# Side-chain requirements of a nanobody directed at protocadherin-15

The target is a cadherin domain of protocadherin-15, a component of the tip links of inner-ear hair cells. The site considered here comprises several β-strands, their neighbouring loops and a short helix.

Target sequence: QEEYRPPPVSELATKGTMVGVISAAAINQSIVYSIVSGNEEDTFGINNITGVIYVNGPLDYETRTSYVLRVQADSLEVVLANLRVPSKSNTAKVYIEIQDENNHPPVF

Starting nanobody (VHH) sequence: QVQLQESGGGLEQPGGSLRLSCATSGVTLDDSITGWYRQAPGKQRELVATFWSDGRTNYADFVEGRFTISRDNAKNTVYLQMNGLRPEDTAVYYCHAIDVREDSSDFDVYWGQGTQVTVSS

A model of the two together, with the target as the first chain:
């Protein structure tokens, strides 16, 4: 699967809130996941074993409404041999939308 | 600073046993993927056993149930119990660690210096 579009994430979400799950299939699955782009402020994290993406920093709809992360999946053997190379076949895009939580009542 | 130091290698007879140790510092084993590689003279390095941070273990096919990887978090040490040793198990055994931090989008890989295992024929 080359693209992931999880449900929108509330701007009020706290650190550790699950955003989505990435899954790469391979024969004899020994896969390690990493975020390779789109995450310059470490706003999100990934569990390198399970592929779970989670909130890791503050979210603010007025500052930024969306993110496009590129996630890479590598076999353990490739990682240990220091042969990781990003390619279309081992990366995926994750489109994250931030949900506006503006609850201000109208002013008369 | 991360350091990995192997010990427990030596000379053994076929069918014998050895227990390798990998003392670690600078990593948290609960947050690391650890394991063992081996390299015989003139051969490529090959993965022997892996201990995943969540406690899962994997072994190369050639292990055939003879080796057991384990981890002692209190001692920051990873072990490889080697039973039923064969001459083809002769190699330098290296431990490794992949530091899989929950608050990071990437990871680091570390290697030890190796310990020699020799199984006479």

All structures and binding effects below are computed predictions, not experimental measurements. Residues are numbered sequentially along each chain, without an antibody numbering scheme. Each design is made from, and compared with, the best so far, called the working design.

## The CDR3 loop

The starting nanobody has no reliable placement on the target, so the first substitution, I98→Q in CDR3, replaces a residue with no assignable contacts. The binder bearing it is predicted to engage the target less tightly than the starting design does. Its placement is also uncertain, so contacts cannot explain the loss.

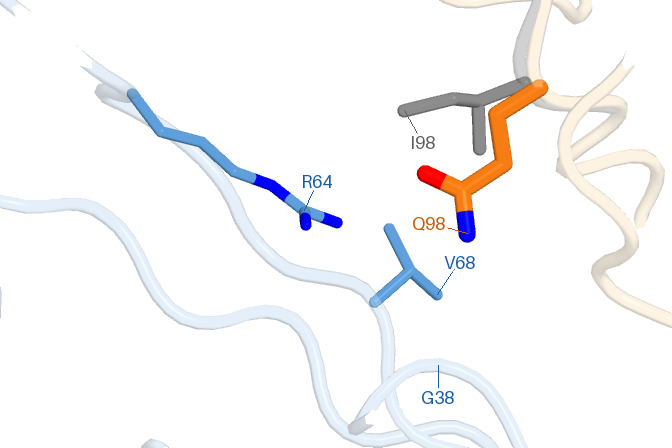
I98→Q near target G38, R64 and V68, with the old binder laid onto the new pose, the old side chain gray, the new one orange and target residues blue. Only one of the repeated predictions is pictured each time, with dashes for its possible hydrogen bonds; the text follows the consensus of the predictions, so the two can differ.

V100→Q likewise replaces a residue without defined partners. Should the binder carry it, affinity is expected to rise, and this becomes the working design. The complex now has a defined geometry, in which Q100 hydrogen-bonds to the backbone of target I46 and to target N48, against which it also rests. The amide probably anchors the loop through bonds that valine's side chain cannot form.

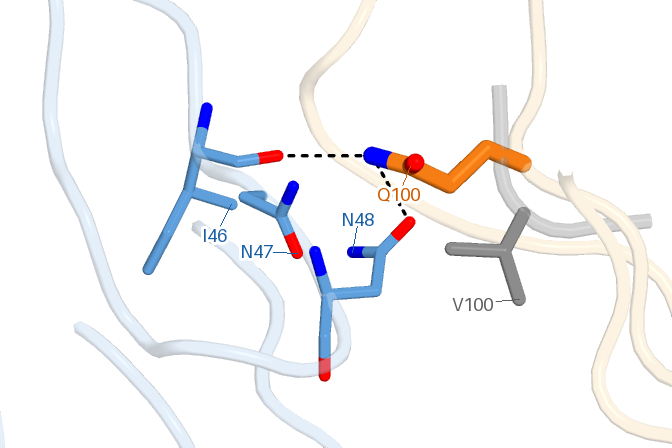
V100→Q with target I46, N47 and N48.

S105→T/D106→T alters adjacent CDR3 residues. S105 lies against target I35, pairs with its backbone and hydrogen-bonds to target N39, while D106 forms a salt bridge with target R84. For this variant, the prediction is far worse binding. No dependable pose remains; lost charge pairing, crowding by branched side chains, or both may be responsible.

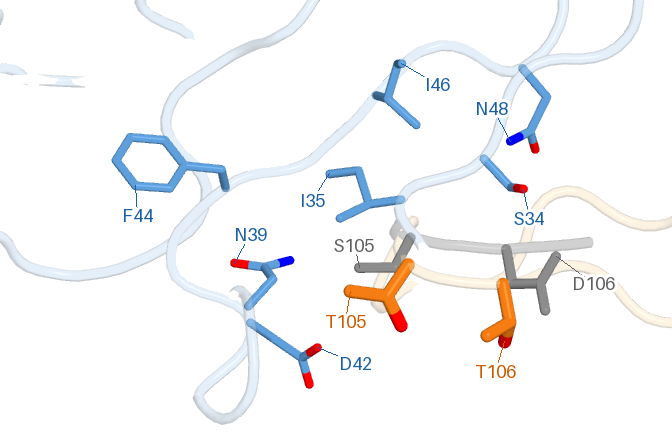
S105→T/D106→T with target S34, I35, N39, D42, F44, I46 and N48.

Q100→L removes the amide that bonds to target I46 and N48. When binding is modelled, the variant binds far less strongly than the working design. Its position becomes uncertain, plausibly because leucine offers similar bulk without side-chain hydrogen bonding.

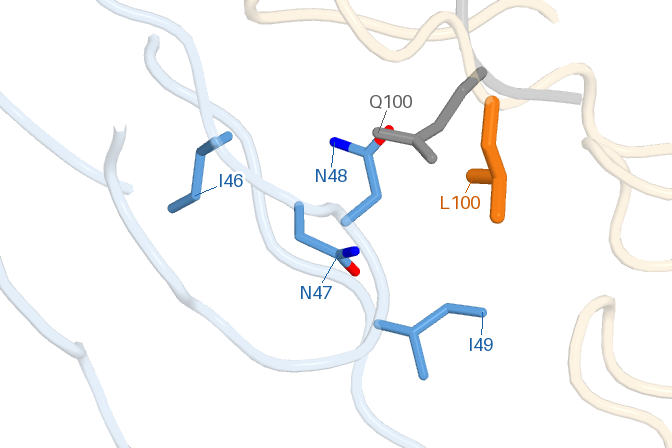
Q100→L with target I46, N47, N48 and I49.

Q100→H exchanges the same amide for a polar ring. The binder bearing it is predicted to engage the target less tightly than the working design does. It too lacks a settled pose, suggesting that glutamine's reach and geometry matter as well as its polarity.

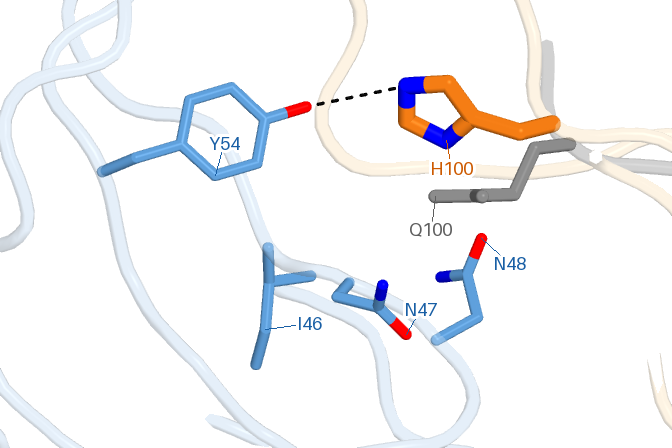
Q100→H with target I46, N47, N48 and Y54.

## CDR2 and the helix-facing surface

S53→Y enlarges a CDR2 residue that only grazes target I49. Should the binder carry it, predicted affinity holds roughly steady, and S53 is kept. The tyrosine lies against target I49 and T50, but this extra contact apparently brings little net benefit.

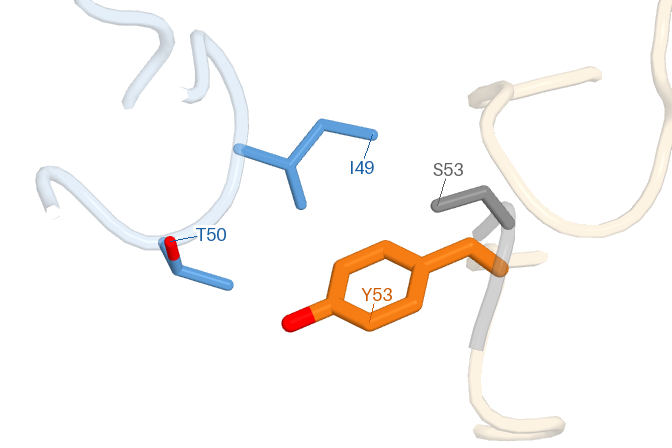
S53→Y with target I49 and T50.

I98→G deletes a CDR3 side chain that, in the working design, rests on V79 and L80 of the target helix. Here the computed result is far worse binding. The binder can no longer be placed reliably, probably because glycine gives up hydrophobic contact and loosens the base of the loop.

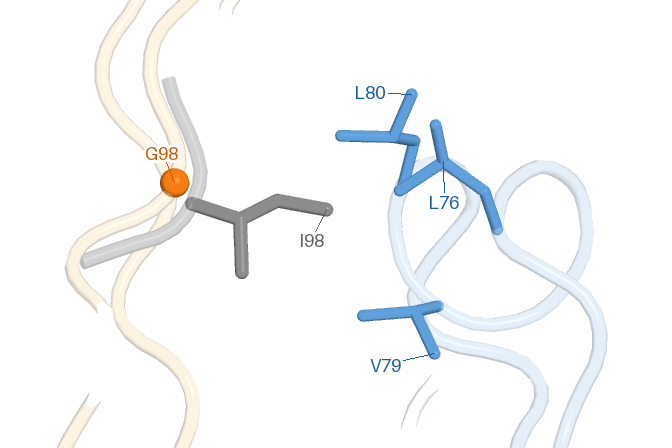
I98→G with target L76, V79 and L80.

In F107→Y/V109→A, the original phenylalanine contacts target V32, N48, V79 and R84, whereas the valine only brushes V79 and L80. Assessed computationally, the variant binds less strongly than the working design. No clear pose emerges. The added hydroxyl may suit its partly nonpolar surroundings poorly, but its effect cannot be separated from that of shortening V109.

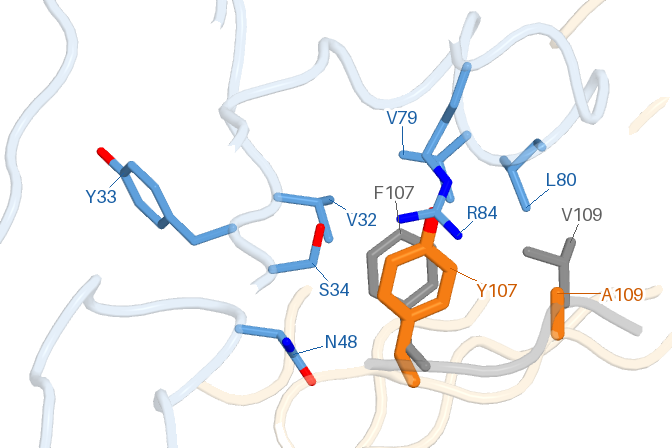
F107→Y/V109→A with target V32, Y33, S34, N48, V79, L80 and R84.

T50→V replaces a hydroxyl with a methyl group on a binder CDR2 residue that touches target L76. The binder bearing it is expected to hold the target less tightly than the working design does. Its placement is unresolved. Because valine nearly preserves the shape, the hydroxyl may have a role that the target contacts do not reveal.

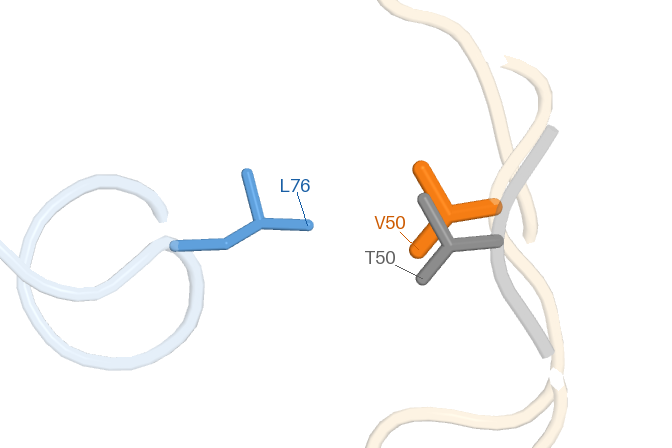
Binder T50→V with target L76.

H96→W enlarges a residue at the base of CDR3 that sits against target L80. With this substitution, predicted affinity rises, and W96 joins Q100 in the working design. The indole reaches both L76 and L80, probably covering the helix's hydrophobic face more fully than histidine does.

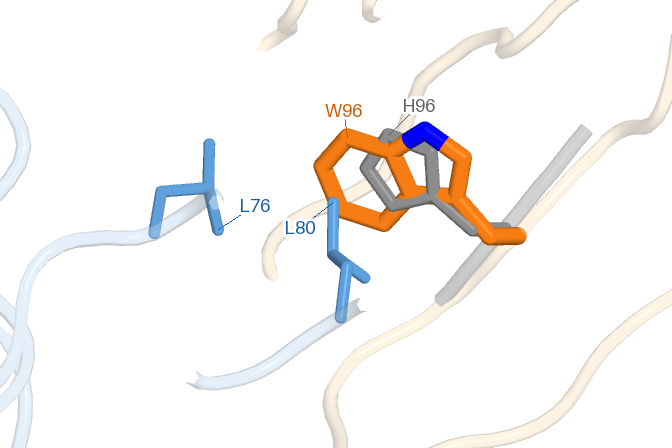
H96→W with target L76 and L80.

S53→K puts a long, charged side chain where serine makes marginal contact with target I49. The prediction for this variant is worse binding. Lysine does lie against I49, but holding a charge beside a nonpolar residue may carry a cost that the neutral tyrosine avoids.

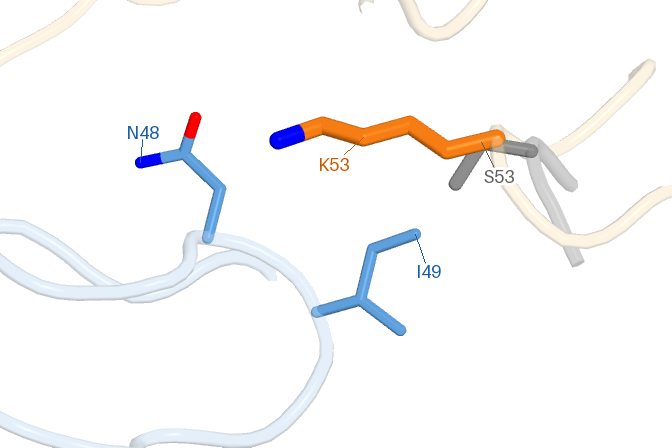
S53→K with target N48 and I49.

## CDR contacts across the strands, loops and helix

Q100→Y replaces a glutamine that now hydrogen-bonds to the backbone of target I46 and leans on N48. When binding is modelled, the variant binds far less strongly than the working design. It has no trustworthy pose, and the rigid ring presumably cannot reproduce the amide's bonding geometry.

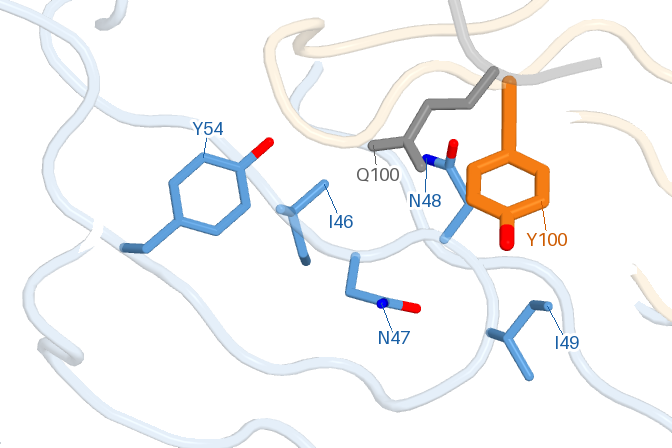
Q100→Y with target I46, N47, N48, I49 and Y54.

T50→I adds nonpolar bulk where the binder's threonine meets target L76. The binder bearing it is predicted to engage the target far less tightly than the working design does. Its orientation is undefined. Isoleucine lacks the hydroxyl, as valine does, and may additionally crowd the helix.

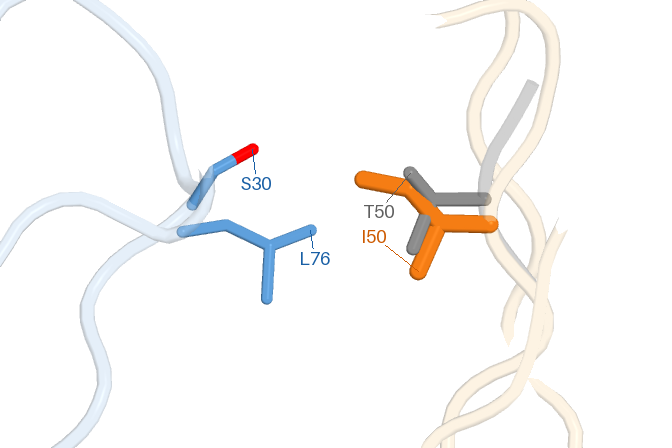
Binder T50→I with target S30 and L76.

S104→G removes the side chain of a CDR3 residue whose backbone hydrogen-bonds to that of target I46. Should the binder carry it, affinity is expected to rise sharply, and G104 is carried forward. The backbone bond persists. Elsewhere, binder I33, W52 and D54 gain contact with target V32, L76 and I49, respectively, while Q100 stops resting on target N48. Glycine's small size and conformational freedom may let the whole binding face seat more closely.

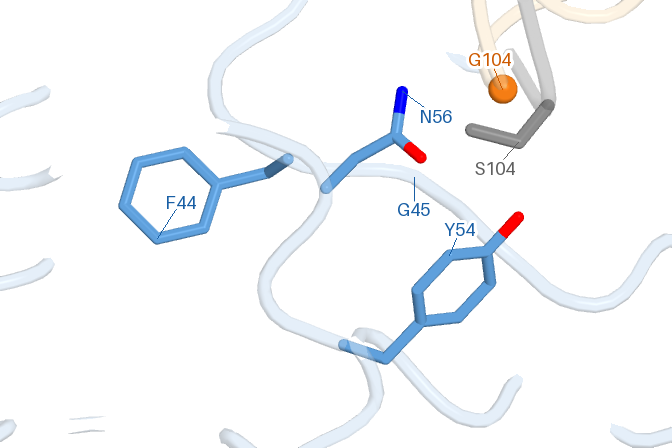
S104→G with target F44, G45, Y54 and N56.

D99→E/D103→S changes two CDR3 aspartates. D99 has no persistent target partner, while D103 lies near the like-charged target D42 and makes a backbone hydrogen bond to target N56. The computed result is better binding, and both substitutions enter the working design. S103 keeps the N56 bond and rests against D42, whereas E99 still has no lasting contact. Binder Q100 regains its bond and packing with target N48, and S105 loses its packing against target I35. Relief of charge repulsion is a likely explanation, although neither substitution is tested alone.

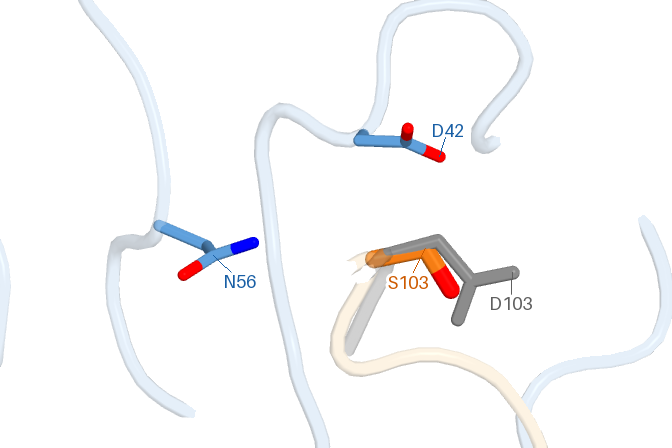
D103→S with target D42 and N56.

S105→T adds a methyl group to the serine that pairs with the backbone of target I35 and bonds to N39. Assessed computationally, the variant binds far less strongly than the working design. Threonine loses these hydrogen bonds and merely skims target S34, I35, N39 and D42, suggesting that branching displaces the loop. The same effect could account for the earlier S105→T/D106→T result, leaving the contribution of D106 unresolved.

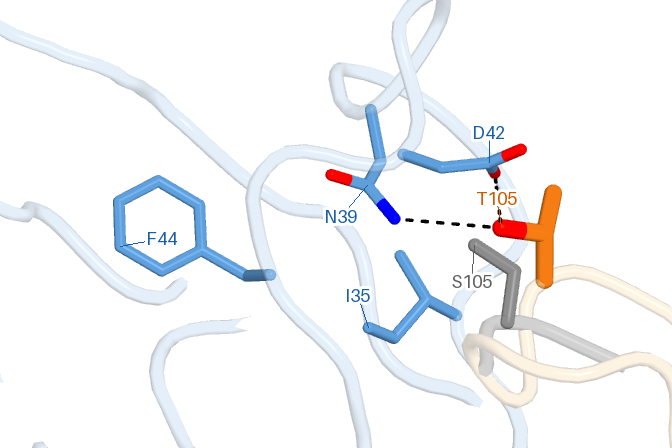
S105→T with target I35, N39, D42 and F44.

## The interface as a whole

The best design overall carries H96→W/D99→E/V100→Q/D103→S/S104→G. It has a well-defined modelled interface and is predicted to bind far better than the starting nanobody.

Final sequence: QVQLQESGGGLEQPGGSLRLSCATSGVTLDDSITGWYRQAPGKQRELVATFWSDGRTNYADFVEGRFTISRDNAKNTVYLQMNGLRPEDTAVYYCWAIEQRESGSDFDVYWGQGTQVTVSS

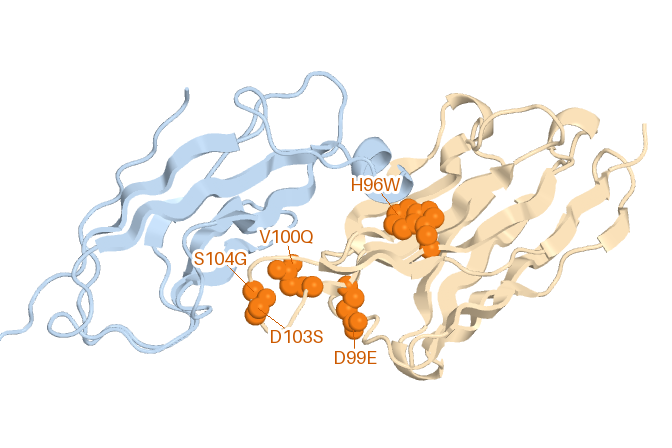
The final complex, with the target pale blue, the binder pale orange and side chains that differ from the start shown as orange spheres.

Against the target's strands and loops, the predictions favor precise hydrogen bonding from CDR3. This means glutamine at binder position 100 for target I46 and N48, glycine at 104 and serine at 105 for backbone pairing with target I46 and I35, and probably a neutral residue at 103 beside target D42. Binder D106 supplies a salt bridge to target R84, although its value is not isolated.

Against the helix formed around target L76, V79 and L80, they favor hydrophobic side chains, notably binder W96 and I98, accompanied by Y37, L47, W52, F107 and W111. Binder position 50 nevertheless does best as threonine, and position 53 gains nothing from the larger residues tried. The predictions argue against glycine or glutamine at 98, aliphatic or aromatic residues at 100, branching at 105, valine or isoleucine at 50, and lysine at 53.